Side-chain replacements in a minibinder against a streptococcal relaxase domain protein

The target was a relaxase/mobilization nuclease domain-containing protein from Streptococcaceae, and the sequence used may be a single domain of it. Its site comprised several strands and the helices and loops around them.

Target sequence: MVVVVKTMQIKTPERLTRSVKYILNPKKTNVPYVETEKDFPVTFTEDKKLMQLVSGHQISNVNYADQEFFLTKIMANASNGNPDNSDMNNPNRVMAHHIVQSFAPDENLTPEEIHELGRKTVLELTGGDHEFIVATHVDQDHRHNVRPDRVLSQVV

Starting minibinder, 67 residues: QDLSPEELQEELRKVMRGAQILMSTYSGEPGPFPPGEKADDSEDDRRLRALVAAASNLVLRRRRRRQ

Predicted structure:
Amino acid sequence: MVVVVKTMQIKTPERLTRSVKYILNPKKTNVPYVETEKDFPVTFTEDKKLMQLVSGHQISNVNYADQEFFLTKIMANASNGNPDNSDMNNPNRVMAHHIVQSFAPDENLTPEEIHELGRKTVLELTGGDHEFIVATHVDQDHRHNVRPDRVLSQVV
Amino acid sequence: QDLSPEELQEELRKVMRGAQILMSTYSGEPGPFPPGEKADDSEDDRRLRALVAAASNLVLRRRRRRQ
């Protein structure tokens, strides 16, 4: 199986907000509802015809993940050895890592399975000790041989 | 379970071929990053990408055994 990985560092609160909104885009993340047992919580549309392939880890509400990540960063700097918050003034500090996992179109995987694989990959990477969100972007255009499904994660 | 540097290089070569296939099938929709953003290419980013790829391979191996 071929998975292509790309990464970007998010270094400002403004870019963190933009990146969270970008990956949560409902036009890319909503898929037909599948009633199965899942290893991650799922969000449904109100009529339960669609479910959103978005999940969090150590996050109360994925829609406010940018605020939760920022608060976590501030509190960690104050609590754990940066009591003067000098790291928050460093223009090169990393607020979060944006990670993209692109799955080759010739894979026989459902979007739900791709989301689970991408989520498990971030859990393996972090040992479960970092806050993160995961969103799976699916191709809504049926123009044949279009683009791969992507799992986009933001990890603090 | 950890890959050596040589094993990582071999996995990256396989991934580069898949990346060429993925790029050639791209239909011009918005990509993996917000508009105006691009992948970083620092040494730290290369190391992170390698670690993510290694973690992905472990997860995929565990899935294959289940099937």

In the starting model, a long binder loop lay against target Met8, Arg15 and Tyr22, while the binder's second helix ran past target Val5, Leu117 and Glu124. All structures and binding effects described here were computed, and none was measured experimentally. Each mutant was made from, and compared with, the working design, meaning the best sequence up to that point.

Leu48Gln made the binder much less likely to bind, by the model. Leu48, in the second helix, had rested against target Thr7 and His97, and the mutant could not be placed reliably. Glutamine probably brought a polar amide into a spot better suited to hydrocarbon.

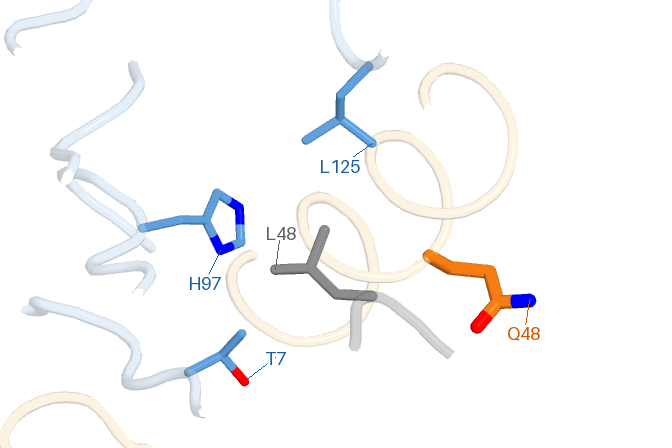
Leu48Gln overlaid on the earlier pose, with the old side chain gray, the new one orange, and target Thr7, His97 and Leu125 blue. Dashes in these pictures mark polar contacts in a single prediction; only those that persist from model to model count as bonds in the text.

Phe33Met + Lys38Met + Asp40Ser was predicted to destabilize the complex greatly. In the binder's long loop, Phe33 had nestled among target Lys6, Thr7, Met8, His98 and Val100, Asp40 had hydrogen-bonded to the target backbone at Thr7 and Gln9, and Lys38 had only grazed target Met8. Losing the ring or the carboxylate could have loosened the loop, but no dependable structure emerged and the effects could not be separated.

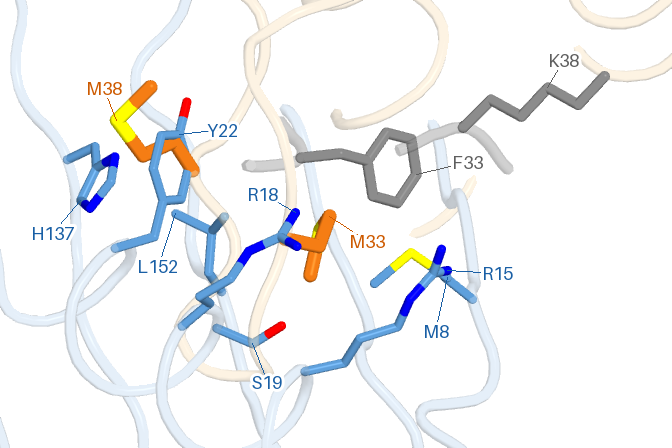
Phe33Met and Lys38Met overlaid on the earlier pose, near target Met8, Arg15, Ser19 and Tyr22.

With Lys14Ala, the model found binding less likely. Lys14, in the binder's first helix, had no lasting contact with the target, and the mutant's position was uncertain, so the contacts did not explain the loss.

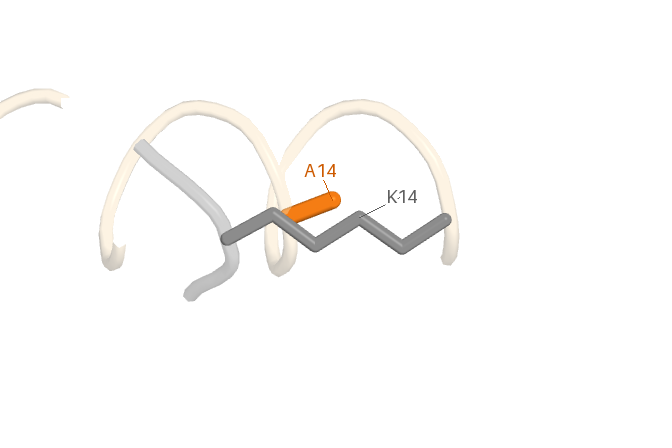
Lys14Ala overlaid on the earlier pose, with no target residue near enough to draw.

Arg62Tyr was strongly destabilizing in the prediction. Arg62 had formed a salt bridge from the second helix to target Glu124. A neutral tyrosine cannot supply that charge pairing, which may be why the mutant found no clear binding mode.

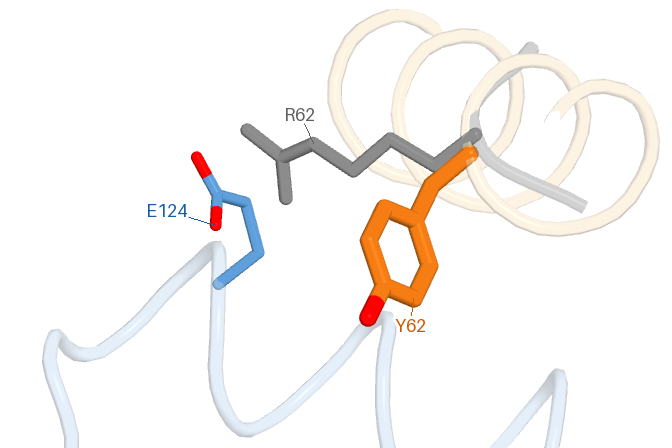
Arg62Tyr beside target Glu124.

Leu51Phe left the binder far less likely to bind, by the model. Leu51, also in the second helix, had only brushed target Leu125. The rigid ring may have crowded the interface or the binder's own core, though the mutant's structure was too uncertain to tell.

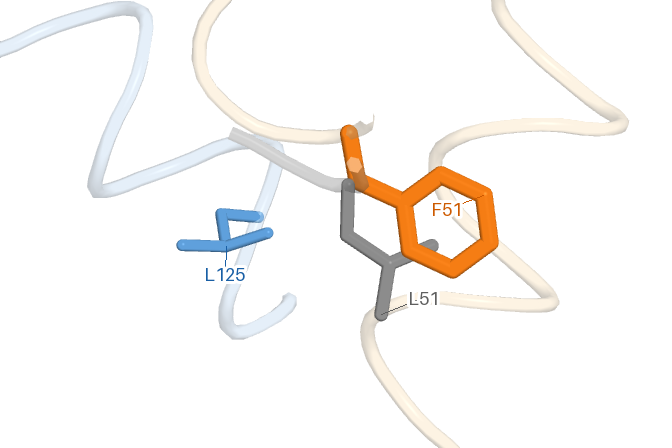
Leu51Phe beside target Leu125.

For Gly18Met + Glu29Arg + Pro34Met, the prediction was a large destabilization. Of these binder loop residues, Gly18 had no steady partner, Glu29 had a salt bridge to target Arg147, and Pro34 leaned on target Ser19 and Tyr22. Charge reversal and loss of proline's rigidity were both plausible causes, with no trustworthy pose to decide between them.

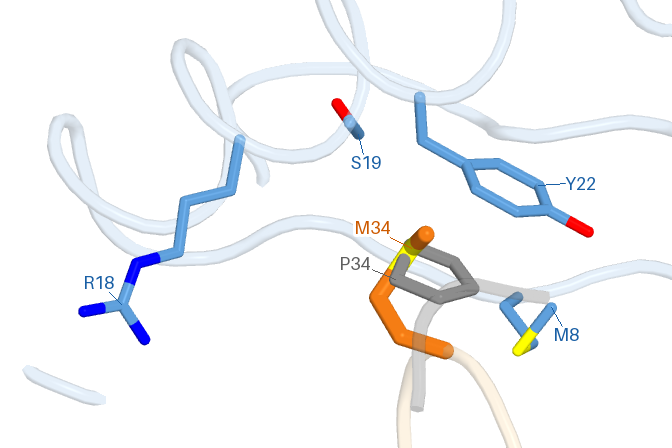
Pro34Met near target Met8, Arg18, Ser19 and Tyr22.

Leu22Phe + Arg49Thr + Ala55Asp was about as likely to bind as the working design, by the model, although it took a different pose. In the binder's strand, Leu22 had touched target Ala104, whereas Phe22 sat among target Val20, Ile23, Phe69 and Ile133 and paired its backbone with target His97, Ile99 and Val156. In the second helix, Thr49 kept contact with target Val5 and hydrogen-bonded to Thr7 but lost Lys6, and Asp55 put a negative charge near target Glu124. Gains along the strand may have been offset by that repulsion. The mutant was not carried forward.

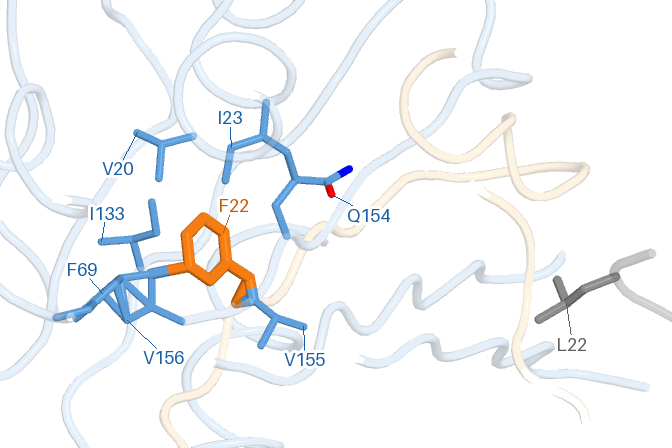
Leu22Phe with the old binder overlaid on the new pose, among target Val20, Ile23, Phe69 and Ile133.

Gly18Val + Ala19Tyr + Pro35Val made modelled binding much less likely. Among these binder loop positions, only Pro35 had a steady contact, with target Tyr22. Losing it, or adding bulk at two small residues, might explain why the mutant had no settled position.

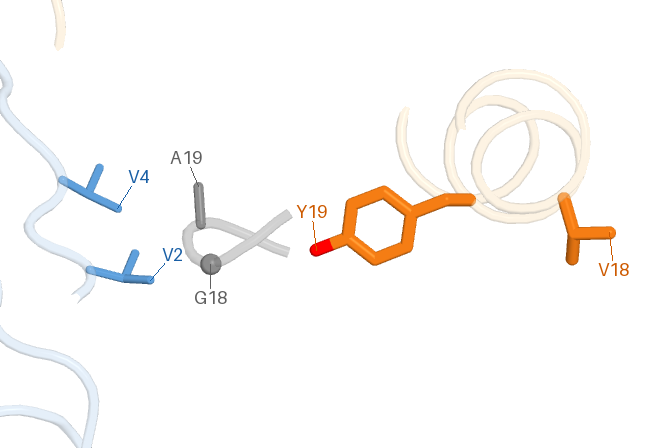
Ala19Tyr and Gly18Val overlaid on the earlier pose, near target Val2 and Val4.

Pro34Asn + Pro35Asp + Val59Ile was predicted to destabilize the complex severely. Both binder prolines had lain against target Tyr22, and Val59 in the second helix had met target Leu117 and Lys120. New contacts could not be assigned. Proline rings sit well on aromatic faces, so flexible polar residues were plausibly poor substitutes, though the isoleucine could have contributed.

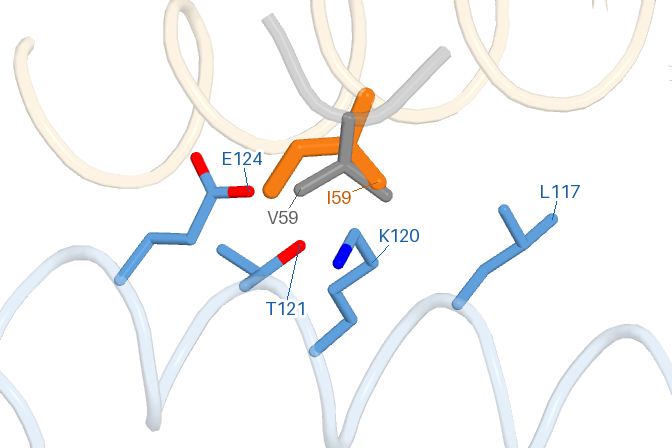
Val59Ile near target Leu117, Lys120, Thr121 and Glu124.

The model rated Glu37Leu far less likely to bind. Glu37, in the long loop, had touched target Met8 and formed salt bridges with target Arg15 and Arg18. The mutant lacked a reliable pose, suggesting that this basic patch needed a charged partner more than added hydrophobic surface.

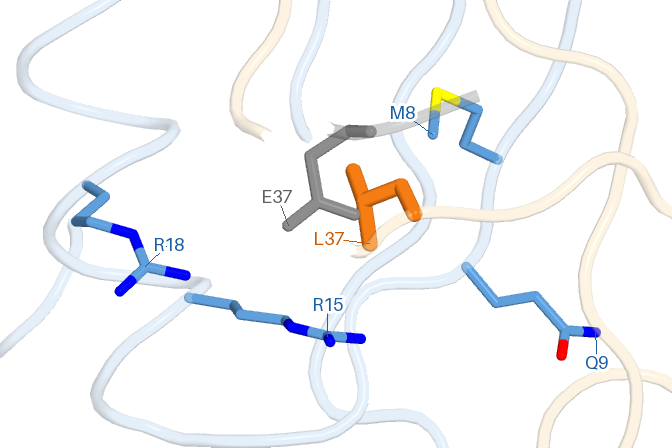
Glu37Leu near target Met8, Gln9, Arg15 and Arg18.

Pro30Val + Glu37Tyr + Ala55Leu brought a large predicted destabilization. Binder Pro30 had made only glancing contact with target Tyr22 and Arg150, and binder Ala55 had sat against target Glu124 and Leu125. The mutant's interface was unresolved. Removing the Glu37 salt bridges may have sufficed, as the single replacement had suggested.

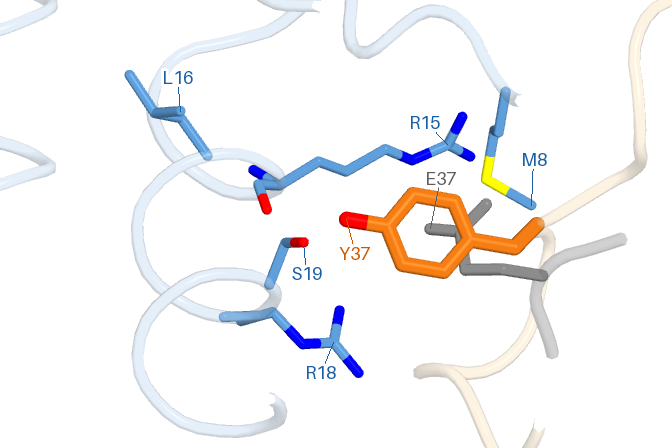
Glu37Tyr near target Met8, Arg15, Leu16, Arg18 and Ser19.

Lys38Trp was less likely to bind, by the model. The binder's lysine had scarcely reached target Met8, and the tryptophan established no dependable contact. Its large indole may have disturbed the loop's shape.

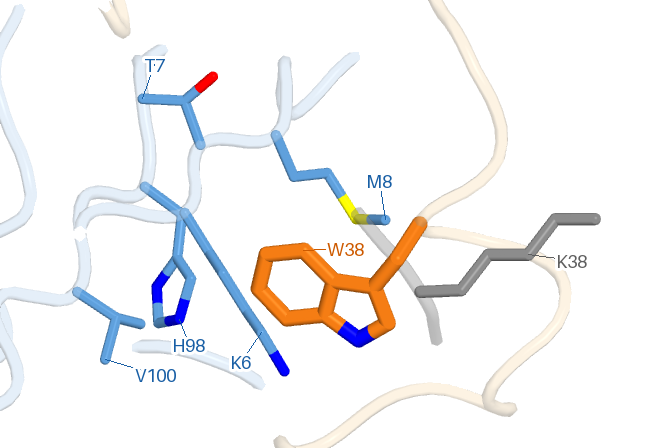
Lys38Trp near target Lys6, Thr7, Met8, His98 and Val100.

Phe33Tyr + Pro34Val + Asp40Glu sharply destabilized the modelled complex. All three binder residues had held the long loop to the target, around Thr7, Met8 and Tyr22, and no convincing arrangement survived. An added hydroxyl, a lost proline ring and a longer acid are modest changes, so their joint cost hinted at a close fit.

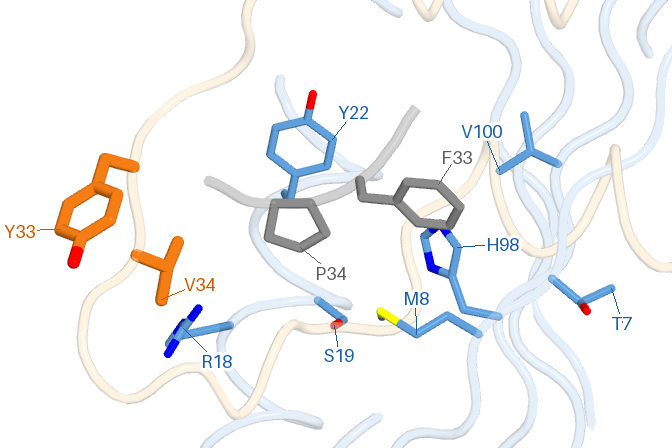
Phe33Tyr and Pro34Val overlaid on the earlier pose, near target Met8, Tyr22, His98 and Val100.

Gln20Pro made the binder much more likely to bind, by the model. Gln20, in the loop just before the binder's strand, had no steady contact. Pro20 fitted against target Phe69, Met95, Ala96 and Glu131 and formed a backbone hydrogen bond with target His97. The pose shifted, bringing binder Leu12 onto target Leu125 and Thr126, and binder Met16 onto target His97. The long loop gave up its salt bridge to target Arg147 and the backbone hydrogen bonds from binder Gly31 to target Tyr22 and from binder Pro32 to target His98. Proline restricts the backbone, and it probably steadied the entry to the strand while covering a partly nonpolar patch. This mutant became the working design.

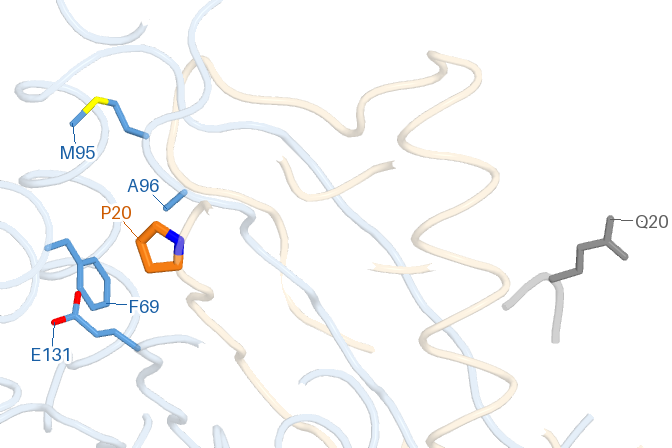
Gln20Pro with the old binder overlaid on the new pose, beside target Phe69, Met95, Ala96 and Glu131.

Tyr26Glu + Ala55Lys + Arg63Phe was predicted to stabilize the complex further. In the binder's strand, Glu26 kept the backbone pairing with target Gln101 and Phe103, but lost the tyrosine's contact with target Val100 and its hydrogen bond to His137. In the second helix, Ala55 had touched only target Leu125, whereas Lys55 also reached Thr121 and formed a salt bridge with Glu124. Binder Phe63 traded a salt bridge with target Glu113 for packing against it, and stayed on target Leu109 and Leu117. Elsewhere, binder Thr25 switched its hydrogen bond from target Thr136 to Gln101. The new charge pair and a ring beside two leucines were plausible gains, but no replacement was tested alone. All three entered the working design.

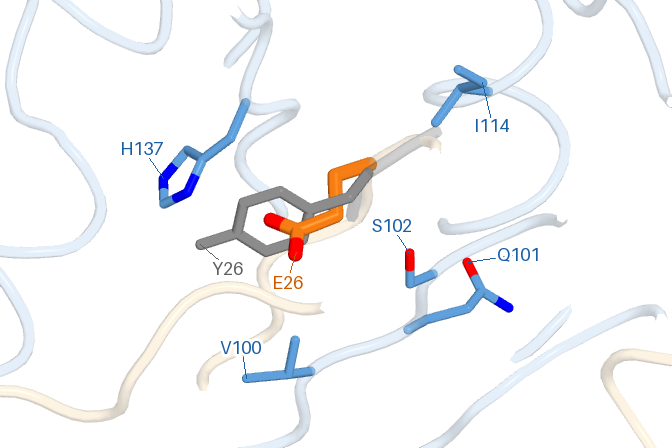
Tyr26Glu near target Val100, Gln101, Ser102, Ile114 and His137.

With Leu22Ile + Phe33Trp + Asp45Gln, binding became less likely, by the model. Binder Ile22 kept the strand pairing but exchanged target Val20 for Ile10 and Phe69, and binder Trp33 met the same residues as the phenylalanine had. In the second helix, Gln45 retained a hydrogen bond to target Thr7 but lost the aspartate's backbone bond and packing there, touching target Gln9 instead. Binder Arg49 also lost its hydrogen bond to that threonine. A weakened polar network was one possible cause, and the mutant was dropped.

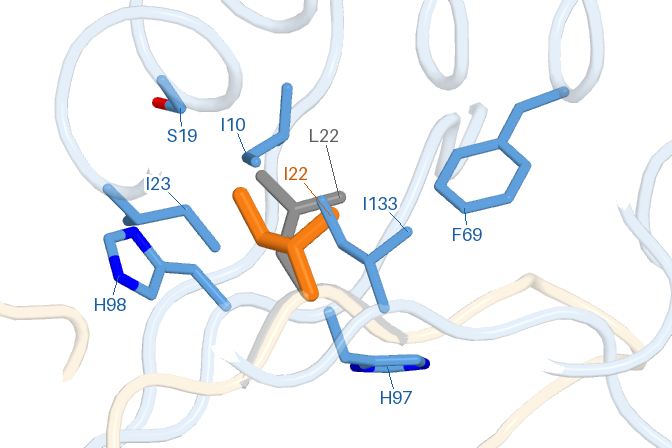
Leu22Ile among target Ile10, Ser19, Ile23, Phe69, His98 and Ile133.

Met16Leu left the predicted stability essentially unchanged. In the binder's first helix, leucine reproduced methionine's contacts with target His97 and His130, including the backbone hydrogen bond to His97, with small rearrangements elsewhere. Either nonpolar side chain seemed adequate, and methionine was retained.

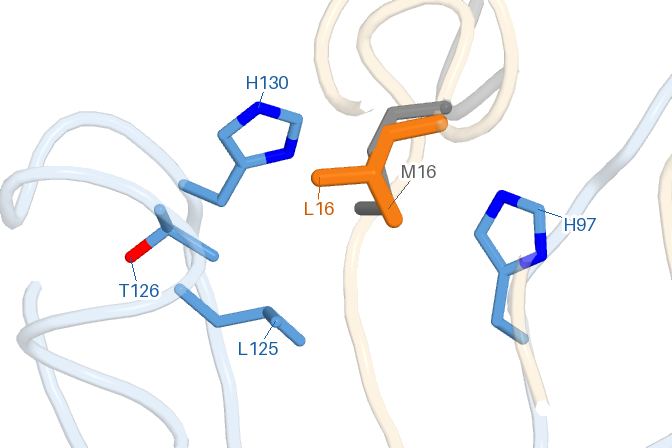
Met16Leu near target His97, Leu125, Thr126 and His130.

The best design overall carried Gln20Pro + Tyr26Glu + Ala55Lys + Arg63Phe. By the model, it was far more likely to bind than the start, and its interface was predicted with confidence.

Final sequence: QDLSPEELQEELRKVMRGAPILMSTESGEPGPFPPGEKADDSEDDRRLRALVAAKSNLVLRRFRRRQ

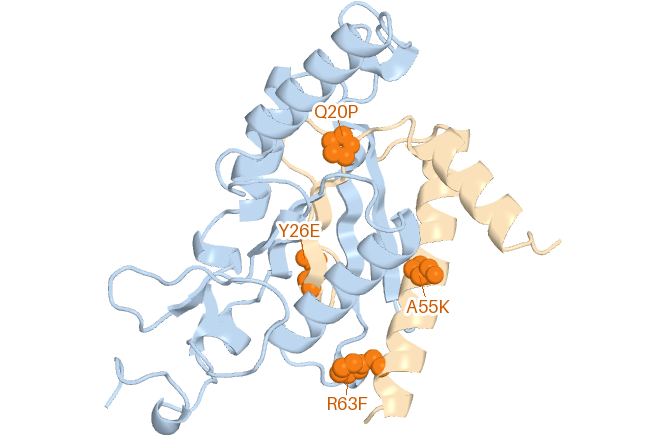
The whole final complex, with the target pale blue, the binder pale orange, and side chains that differ from the start as orange spheres.

The predictions favored a binder whose strand, residues 21 to 26, paired its backbone with target His97 to Phe103 on one side and Glu131 to His137 on the other. Proline at binder position 20 was the one gain traced to a single replacement, and hydrophobic Ile21, Leu22 and Met23 covered nonpolar target surfaces just beyond it. In the binder's long loop, the model preferred an acid at 37 facing target Arg15. Designs also fared better with binder Phe33, Pro34 and Pro35 intact, although these were changed only in combinations.

Along the second helix, the favored pattern was leucine at 48 and 51, nonpolar residues at 59 and 63 near target Leu117, and positive charges at 55 and 62 facing target Glu124, with the evidence for 55, 59 and 63 coming from combined replacements. The predictions argued against removing the charges at binder positions 37 and 62, and against glutamine at 48, bulky aromatics at 38 or 51, and alanine at 14.